The target is a DUF4268 domain-containing protein from Mammaliicoccus.

Target sequence: MTSNQKKIYSVFARLFEEFKVSDQRCWLEIDRNKNGIAINFTHWHDSYESNNKWIAIYENHPESFERLKNHMVEVMRGKALIKKGL

Starting minibinder sequence: MAEEALRELLKALEGVRTIDEFAAWLRAFREFLEEMERNGEDDDAALMALMEALLRTFKEFRREFRRAKRR

Computed backbone of the complex, before any changes:
């Protein structure tokens, strides 16, 4: 098992703690695809054009783990909307 | 020692039924992963099997977890 694999599961576990207690309409998911493990996060809010937006953390982009985790936590706490490109 | 903890985590995961139980299990799993990191890099088949079981459990109960979250 690679260090990235251990880290992304740890990130998911941390996110799930926030997800469970969040009052936001959101969904957190973990799955594997051909390119590795991915965490998918969807948020429903009337401010989005299609009433929802999503963002993902990919195993092969470890440089983004902390930044995206922090952003998802802010969204789950009601402090931000999903912004792509962070 | 690490092998025994992995077996205990796998057995506990088999008993998970609710979102609260899954969250508690994930917390224990994260603490175990952090301990493994402190003790050095370790990569074995038992840990891979546990991670696969995590993915299966999430998929099996995703509708139940989604319903619980919306309550």
């Amino acid at each position: 098992m690679t260090s990235n694999q251990k880290k992304i599961y740890s990130v998911f576990a941390r996110l799930f703690e926030e997800f469970k207690v969040s009052d936001q309409r959101c969904w957190l998911e973990i799955d594997r695809n051909k390119n590795g493990i991915a965490i998918n996060f969807t948020h429903w809010h009337d401010s989005y054009e299609s009433n929802n937006k999503w963002i993902a953390i990919y195993e092969n982009h470890p440089e983004s783990f902390e930044r995206l985790k922090n952003h998802m936590v802010e969204v789950m706490r009601g402090k931000a909307l999903i912004k792509k490109g962070l | 020692m690490a092998e025994e903890a992995l077996r205990e985590l796998l057995k506990a995961l088999e008993g998970v039924r609710t979102i609260d139980e899954f969250a508690a299990w994930l917390r224990a799993f994260r603490e175990f992963l952090e301990e493994m990191e402190r003790n050095g890099e370790d990569d074995d088949a038992a840990l891979m099997a546990l991670m696969e079981a995590l993915l299966r459990t999430f998929k099996e109960f995703r509708r139940e977890f989604r319903r619980a979250k919306r309550r």

Every structure and binding verdict here comes from a computed prediction, not a measurement.

Trial 1 makes F29I and F58A in the starting binder, where F29 touches target Y9 and F58 lies against target F12, W27, E29 and I30. Does this version have improved binding?

Prediction: No, binding declines sharply. I29 has no steady contact and A58 only grazes target I30, suggesting that the smaller side chains cannot fill the space the rings leave. Substitutions carry forward only when they improve on the template, the best design so far, so both are dropped.

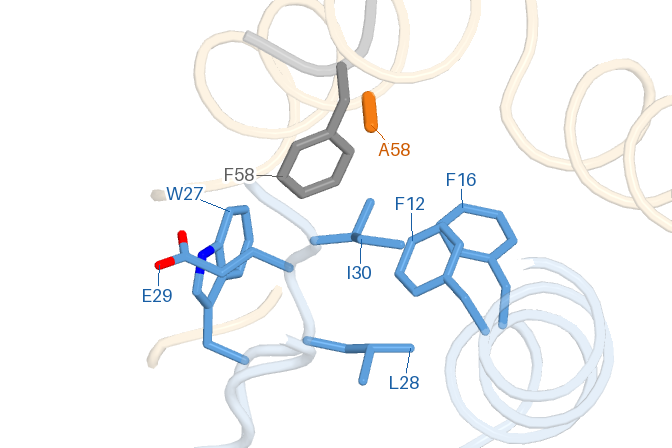
F58A is shown with the old side chain gray, the new one orange, and target residues, including F12, W27 and I30, blue. Throughout, dashed lines are the polar contacts of just the one model drawn; the text goes by what most predictions agree on, which may be fewer bonds.

Trial 2 makes D43V and F65I. Binder D43 touches target M1 and hydrogen-bonds to its backbone, while F65 grazes target W27. Does the pair give better affinity than the template has?

Prediction: No, poorer affinity is expected. I65 reaches target F16, F19 and W27, but V43 loses its partner and binder F58 leaves W27. The new packing apparently does not repay the losses.

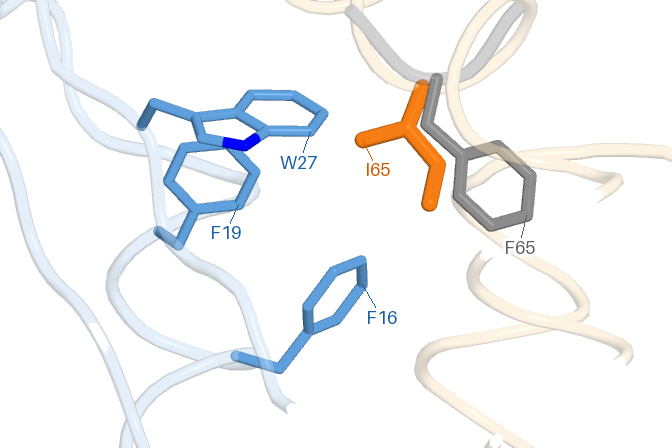
F65I is shown beside target F16, F19 and W27.

Trial 3 makes L33N and M36W. Both original residues brush target K6, and L33 also skims target Y9 and S10. How well does the binder bind afterwards?

Prediction: Probably about as well as before. N33 hydrogen-bonds to target S10 and the K6 backbone, while W36 remains marginal. The new bonds may merely replace bonds to water.

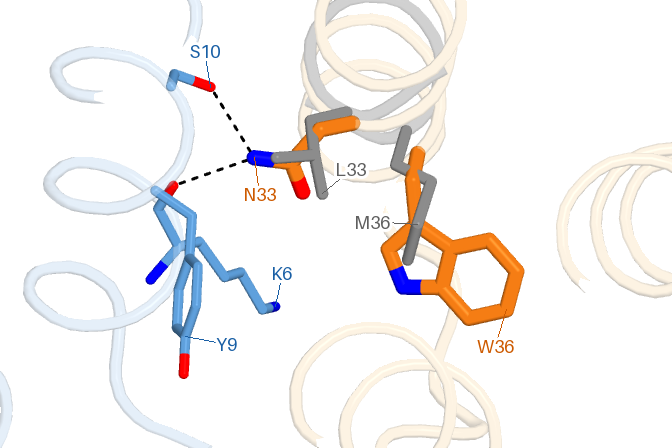
L33N and M36W are shown with target K6, Y9 and S10.

Trial 4 makes K59E and R70L. Binder K59 forms a salt bridge with target D31, and R70 sits near the like-charged target R25. Would this variant outcompete the template?

Prediction: Plausibly not; they look evenly matched. L70 rests against target R25 and W44, while E59 loses the bridge. A gain at one site may cancel a loss at the other.

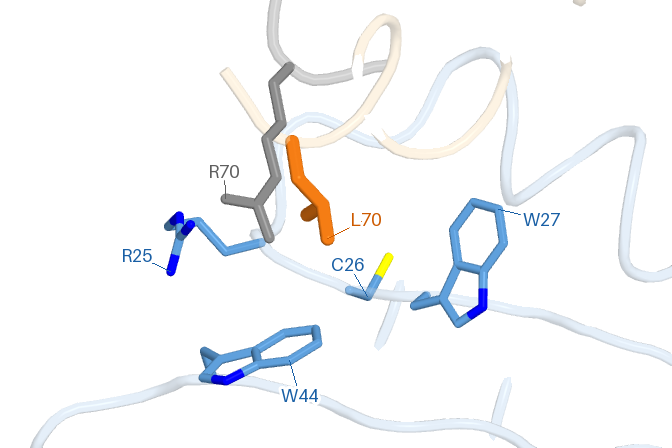
R70L is shown near target R25, W27 and W44.

Trial 5 makes D43V and M51F. Binder D43 hydrogen-bonds to the backbone of target M1, and M51, in helix 3, touches target M1, K6 and Y9. Is complex formation favoured or disfavoured?

Prediction: Favoured, and the variant becomes the template. V43 has no steady contact, but F51 keeps the methionine's partners and adds target Q5, while binder L54 gains target F12. The ring probably fills this patch better, though neither substitution is tested alone.

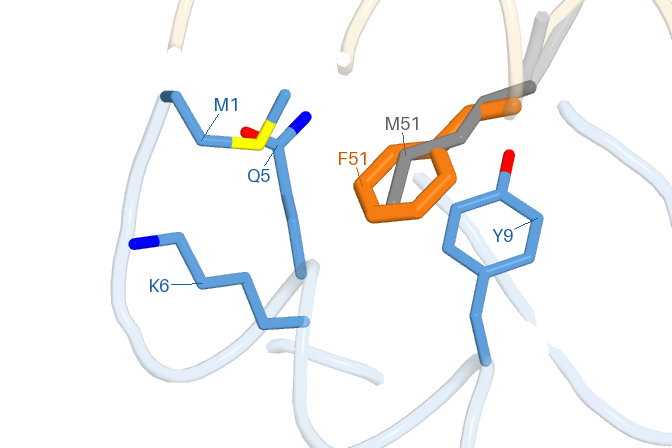
M51F is shown among target M1, Q5, K6 and Y9.

Trial 6 makes L55I and K59Y. Binder L55 contacts target Y9, I30 and R32, and K59 pairs with target D31. Would these substitutions make the binder better?

Prediction: Probably not; it looks worse. I55 keeps only Y9, Y59 finds no steady partner, and binder E52 loses its bridge to R32. The hold on the target's strand seems to loosen.

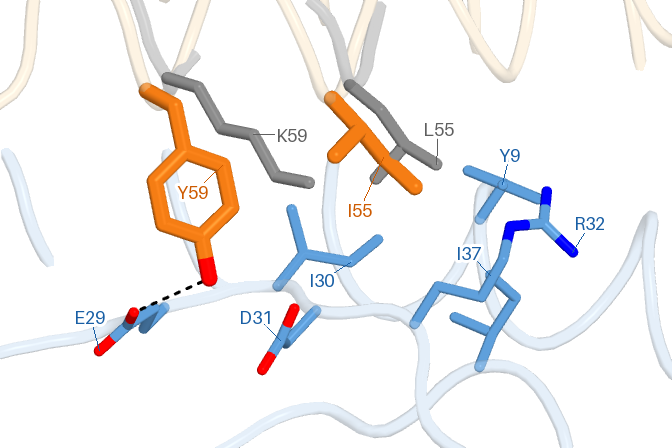
L55I and K59Y are shown with target Y9, I30, D31 and R32.

Trial 7 makes I19V and L26R in helix 2. Both original residues touch target F16, and L26 also meets target A13. Is binding improved over the template?

Prediction: No, binding falls steeply, and the variant cannot be placed reliably on the target. Burying arginine's charge against a nonpolar patch is a plausible cause, although the shorter V19 may contribute.

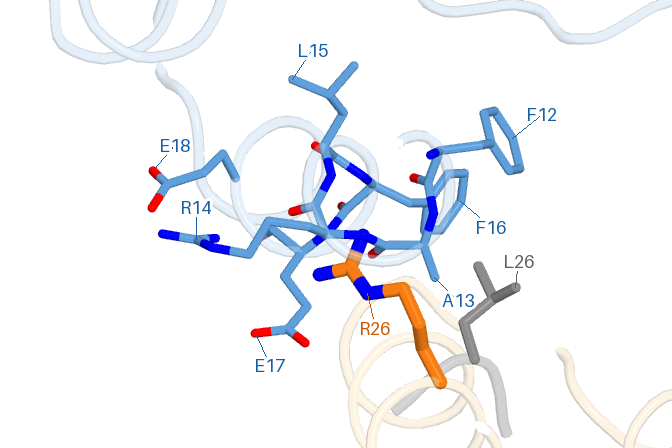
L26R is overlaid on the earlier design's pose, near target F12, A13 and F16.

Trial 8 makes F22L and A23S. Binder F22 and A23 both lie against target F16, with A23 also touching target K20. Does affinity exceed the template's?

Prediction: No, modelled affinity is much poorer. Both new residues still reach F16, but S23 loses K20. A missing ring and a hydroxyl in a nonpolar spot could both hurt, though the contacts hardly explain so large a drop.

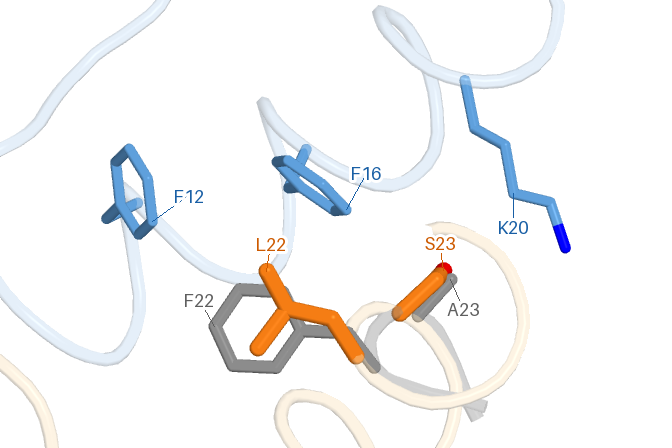
F22L and A23S are shown beside target F12, F16 and K20.

Trial 9 makes F29K and M48D. Binder F29 rests on target Y9, and M48 on target M1. How well does this version bind?

Prediction: Probably far less well than before. No dependable bound arrangement emerges. Both substitutions put charges at hydrophobic contacts, where shedding water is likely to be costly.

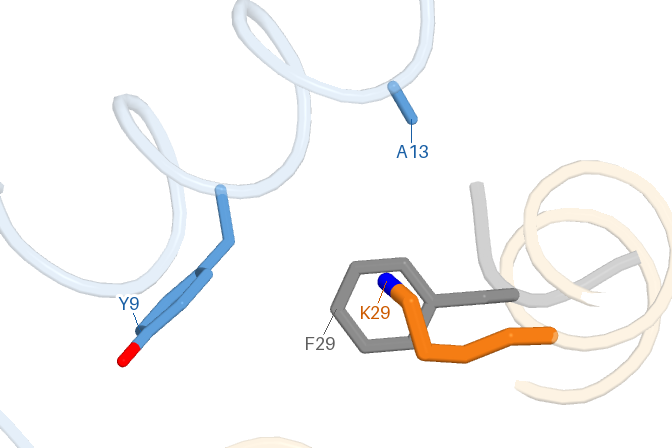
F29K is shown with target Y9 and A13.

Trial 10 makes L55V and R66M. Binder L55 touches target Y9, I30 and R32, and R66 lies against target W27. Would the variant outcompete the template?

Prediction: No, plausibly it would lose by a wide margin. M66 retains W27, but V55 makes only glancing contacts and binder F58 loses I30. Like isoleucine in trial 6, valine branches near the backbone and may lack leucine's reach.

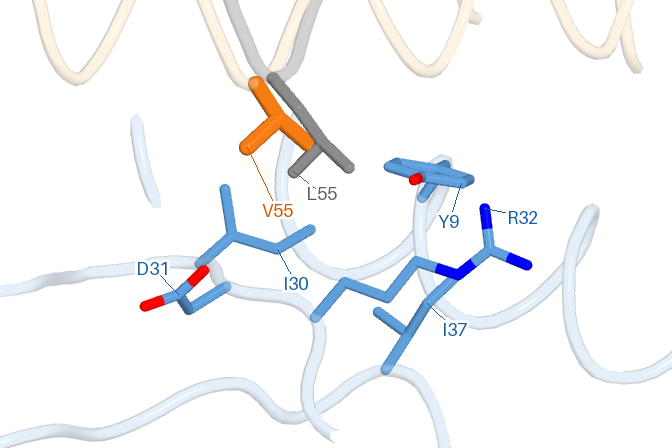
L55V is shown near target Y9, I30, D31 and R32.

Trial 11 makes I19M and M48L. Binder I19 contacts target F16, and M48 contacts target M1. Do the substitutions favour or disfavour complex formation?

Prediction: Neither; formation looks unaffected. M19 keeps F16 and adds target F19 and K20, while L48 keeps M1. Both sites seem to tolerate a similarly sized hydrophobic residue, and extra contacts need not bring a gain.

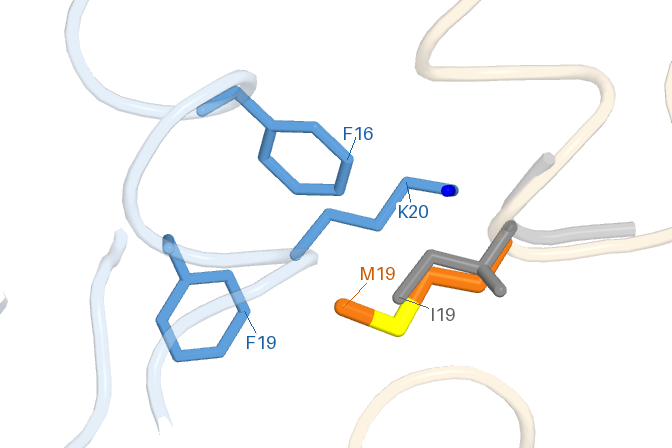
I19M is shown beside target F16, F19 and K20.

Trial 12 makes R30G and R62K. Binder R30 touches target A13 and R14 and bridges to E17; binder R62 touches target W27 and bridges to E29. Would this make the binder better?

Prediction: Probably not; it looks worse. K62 preserves both interactions, whereas G30 has no steady contact, though binder R27 picks up E17. Lost packing and glycine's tendency to weaken helices are likely explanations.

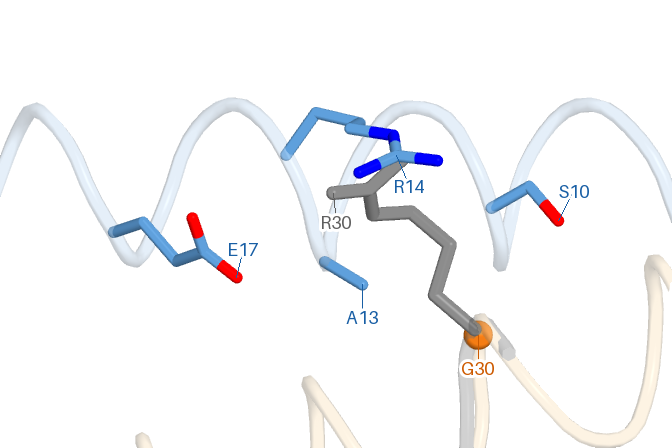
R30G is shown with target A13, R14 and E17.

Trial 13 makes M1S and R66W. The binder's own M1 has no steady target contact, and its R66 touches target W27. Does this version bind better than the template?

Prediction: Yes, binding improves, and both substitutions join the template. S1 stays off the interface, while W66 contacts target W27 and W44, and binder R27 gains a bridge to target E17. Aromatic packing among the tryptophans is the likeliest benefit, although R66W is not tested alone.

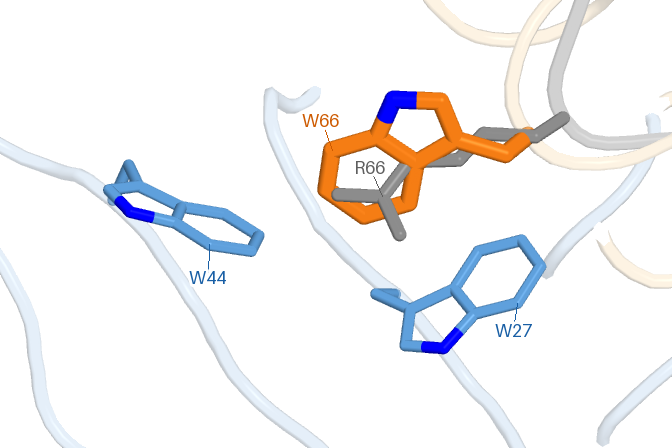
R66W is shown beside target W27 and W44.

Trial 14 makes R30G and E52D. Binder R30 meets target A13, R14 and E17, and E52 forms a salt bridge with target R32. Does the pair give better affinity than the new template has?

Prediction: No, much poorer affinity is expected. D52 keeps the bridge, but G30 only grazes target Y9, which binder L26 and L33 now touch, and binder F51 loses target Q5. Glycine may let helix 2 settle differently, disturbing nearby packing.

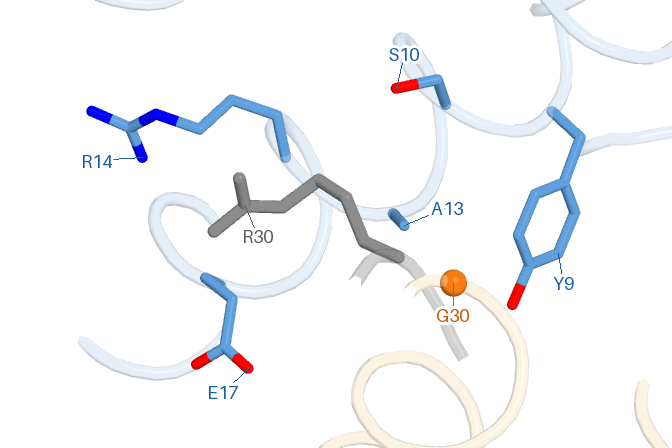
R30G is shown near target Y9, A13, R14 and E17.

Trial 15 makes F51M and R62H. Binder F51 contacts target M1, Q5, K6 and Y9, while R62 touches target W27 and pairs with target E29. How well does the binder bind afterwards?

Prediction: Probably much less well than before. M51 loses Q5, H62 loses the salt bridge, and binder L54 leaves target F12. Both the missing ring and histidine's largely neutral side chain could contribute.

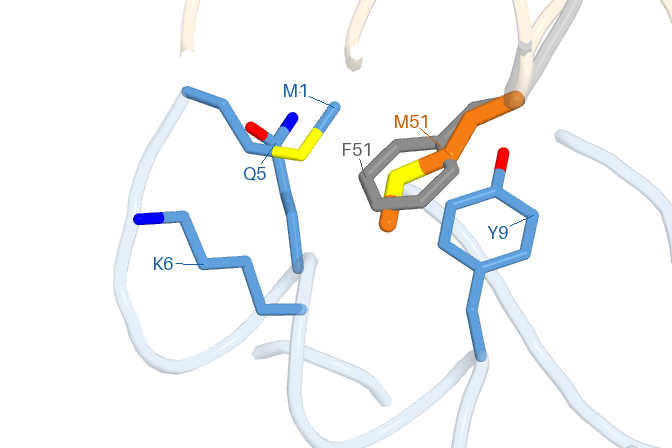
F51M is shown among target M1, Q5, K6 and Y9.

Trial 16 makes D44L and W66V. Binder D44 touches target M1 and bridges to target K6, while W66 lies against target W27 and W44. Would this variant outcompete the template?

Prediction: No, plausibly it would lose heavily. Its placement on the target is too uncertain to read contacts from. Removing a charge pair and a broad aromatic surface together may weaken both ends of helix 3's grip.

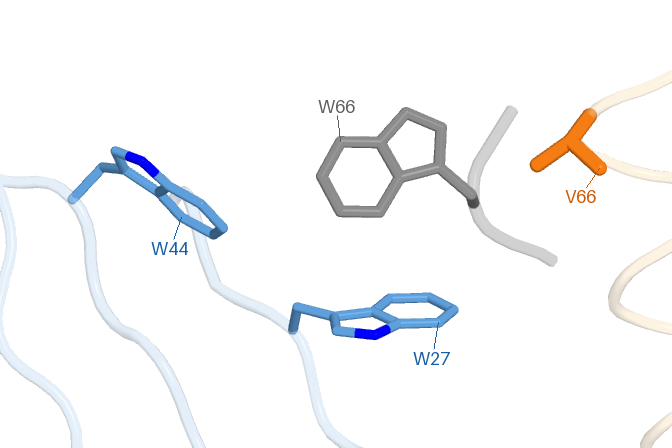
W66V is overlaid on the earlier design's pose, beside target W27 and W44.

Trial 17 makes L33F and M48F. In the template, L33 rests on target S10 and M48 on target M1. Is complex formation favoured or disfavoured?

Prediction: Disfavoured. F33 adds target K6, but F48 only brushes M1, and binder F51 loses target Q5. Rigid rings may fit this end of the interface less well than the flexible chains they replace.

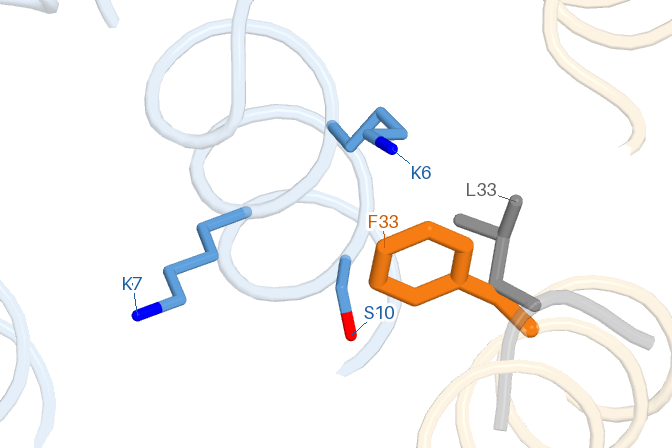
L33F is shown with target K6, K7 and S10.

Trial 18 makes F51M and W66R, restoring two starting residues. Binder F51 touches target M1, Q5, K6 and Y9, and W66 touches target W27 and W44. Would the reversal make the binder better?

Prediction: Probably not; it looks far worse. M51 loses Q5, R66 loses W44, and binder L54 loses target F12. Because binder S1 and V43 remain, the two aromatics together probably account for the earlier gains.

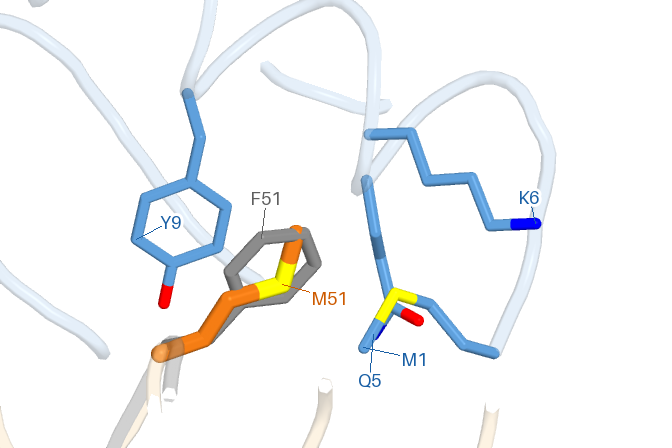
F51M is shown beside target M1, Q5, K6 and Y9.

Trial 19 makes D20E and R62K. Binder D20 bridges to target K20, while R62 touches target W27 and bridges to target E29. Is binding improved over the template?

Prediction: No, binding is on a par. E20 touches K20 without the bridge, and K62 keeps both of arginine's interactions. Lysine seems adequate here, which points to R30G as the main cost in trial 12.

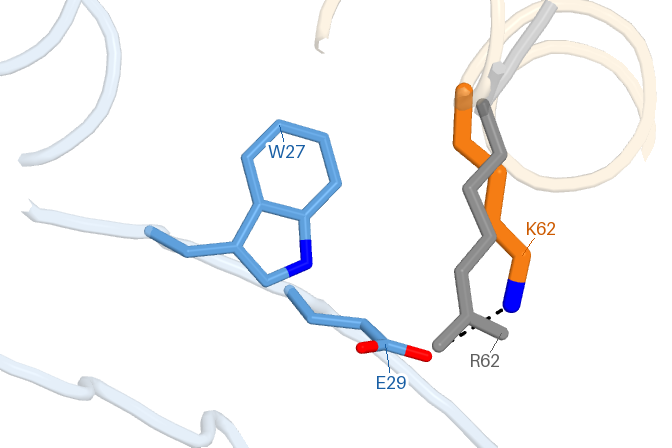
R62K is shown with target W27 and E29.

The best design comes from trial 13. It carries M1S, D43V, M51F and R66W and is predicted to bind far better than the starting binder, with a confidently modelled interface.

Final sequence: SAEEALRELLKALEGVRTIDEFAAWLRAFREFLEEMERNGEDVDAALMALFEALLRTFKEFRREFWRAKRR

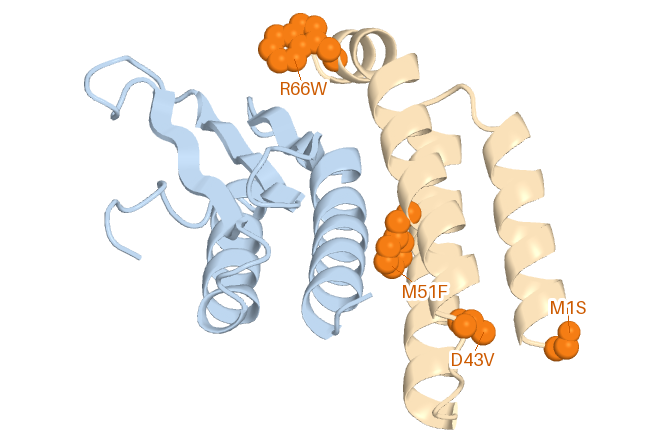
The final complex is shown with the target pale blue, the binder pale orange, and side chains that differ from the start as orange spheres.

Against this target, the predictions favour a hydrophobic face on binder helices 2 and 3, edged with salt bridges. Helix 3 does best with phenylalanine at 51 against target Q5, K6 and Y9, and tryptophan at 66 against target W27 and W44. Between them, binder L55 and F58 cover target Y9, F12 and I30. On helix 2, the predictions favour nonpolar residues at 19, 22, 23 and 26 around target F16, with F29 on target Y9. They also favour arginine at 30 near target E17 and a positive charge at 62 for target E29.

Since substitutions come in pairs, these individual preferences remain inferences. The predictions argue against adding charged or polar groups to the hydrophobic face, shrinking its aromatics, putting glycine at 30 or isoleucine or valine at 55, and placing phenylalanine at both 33 and 48.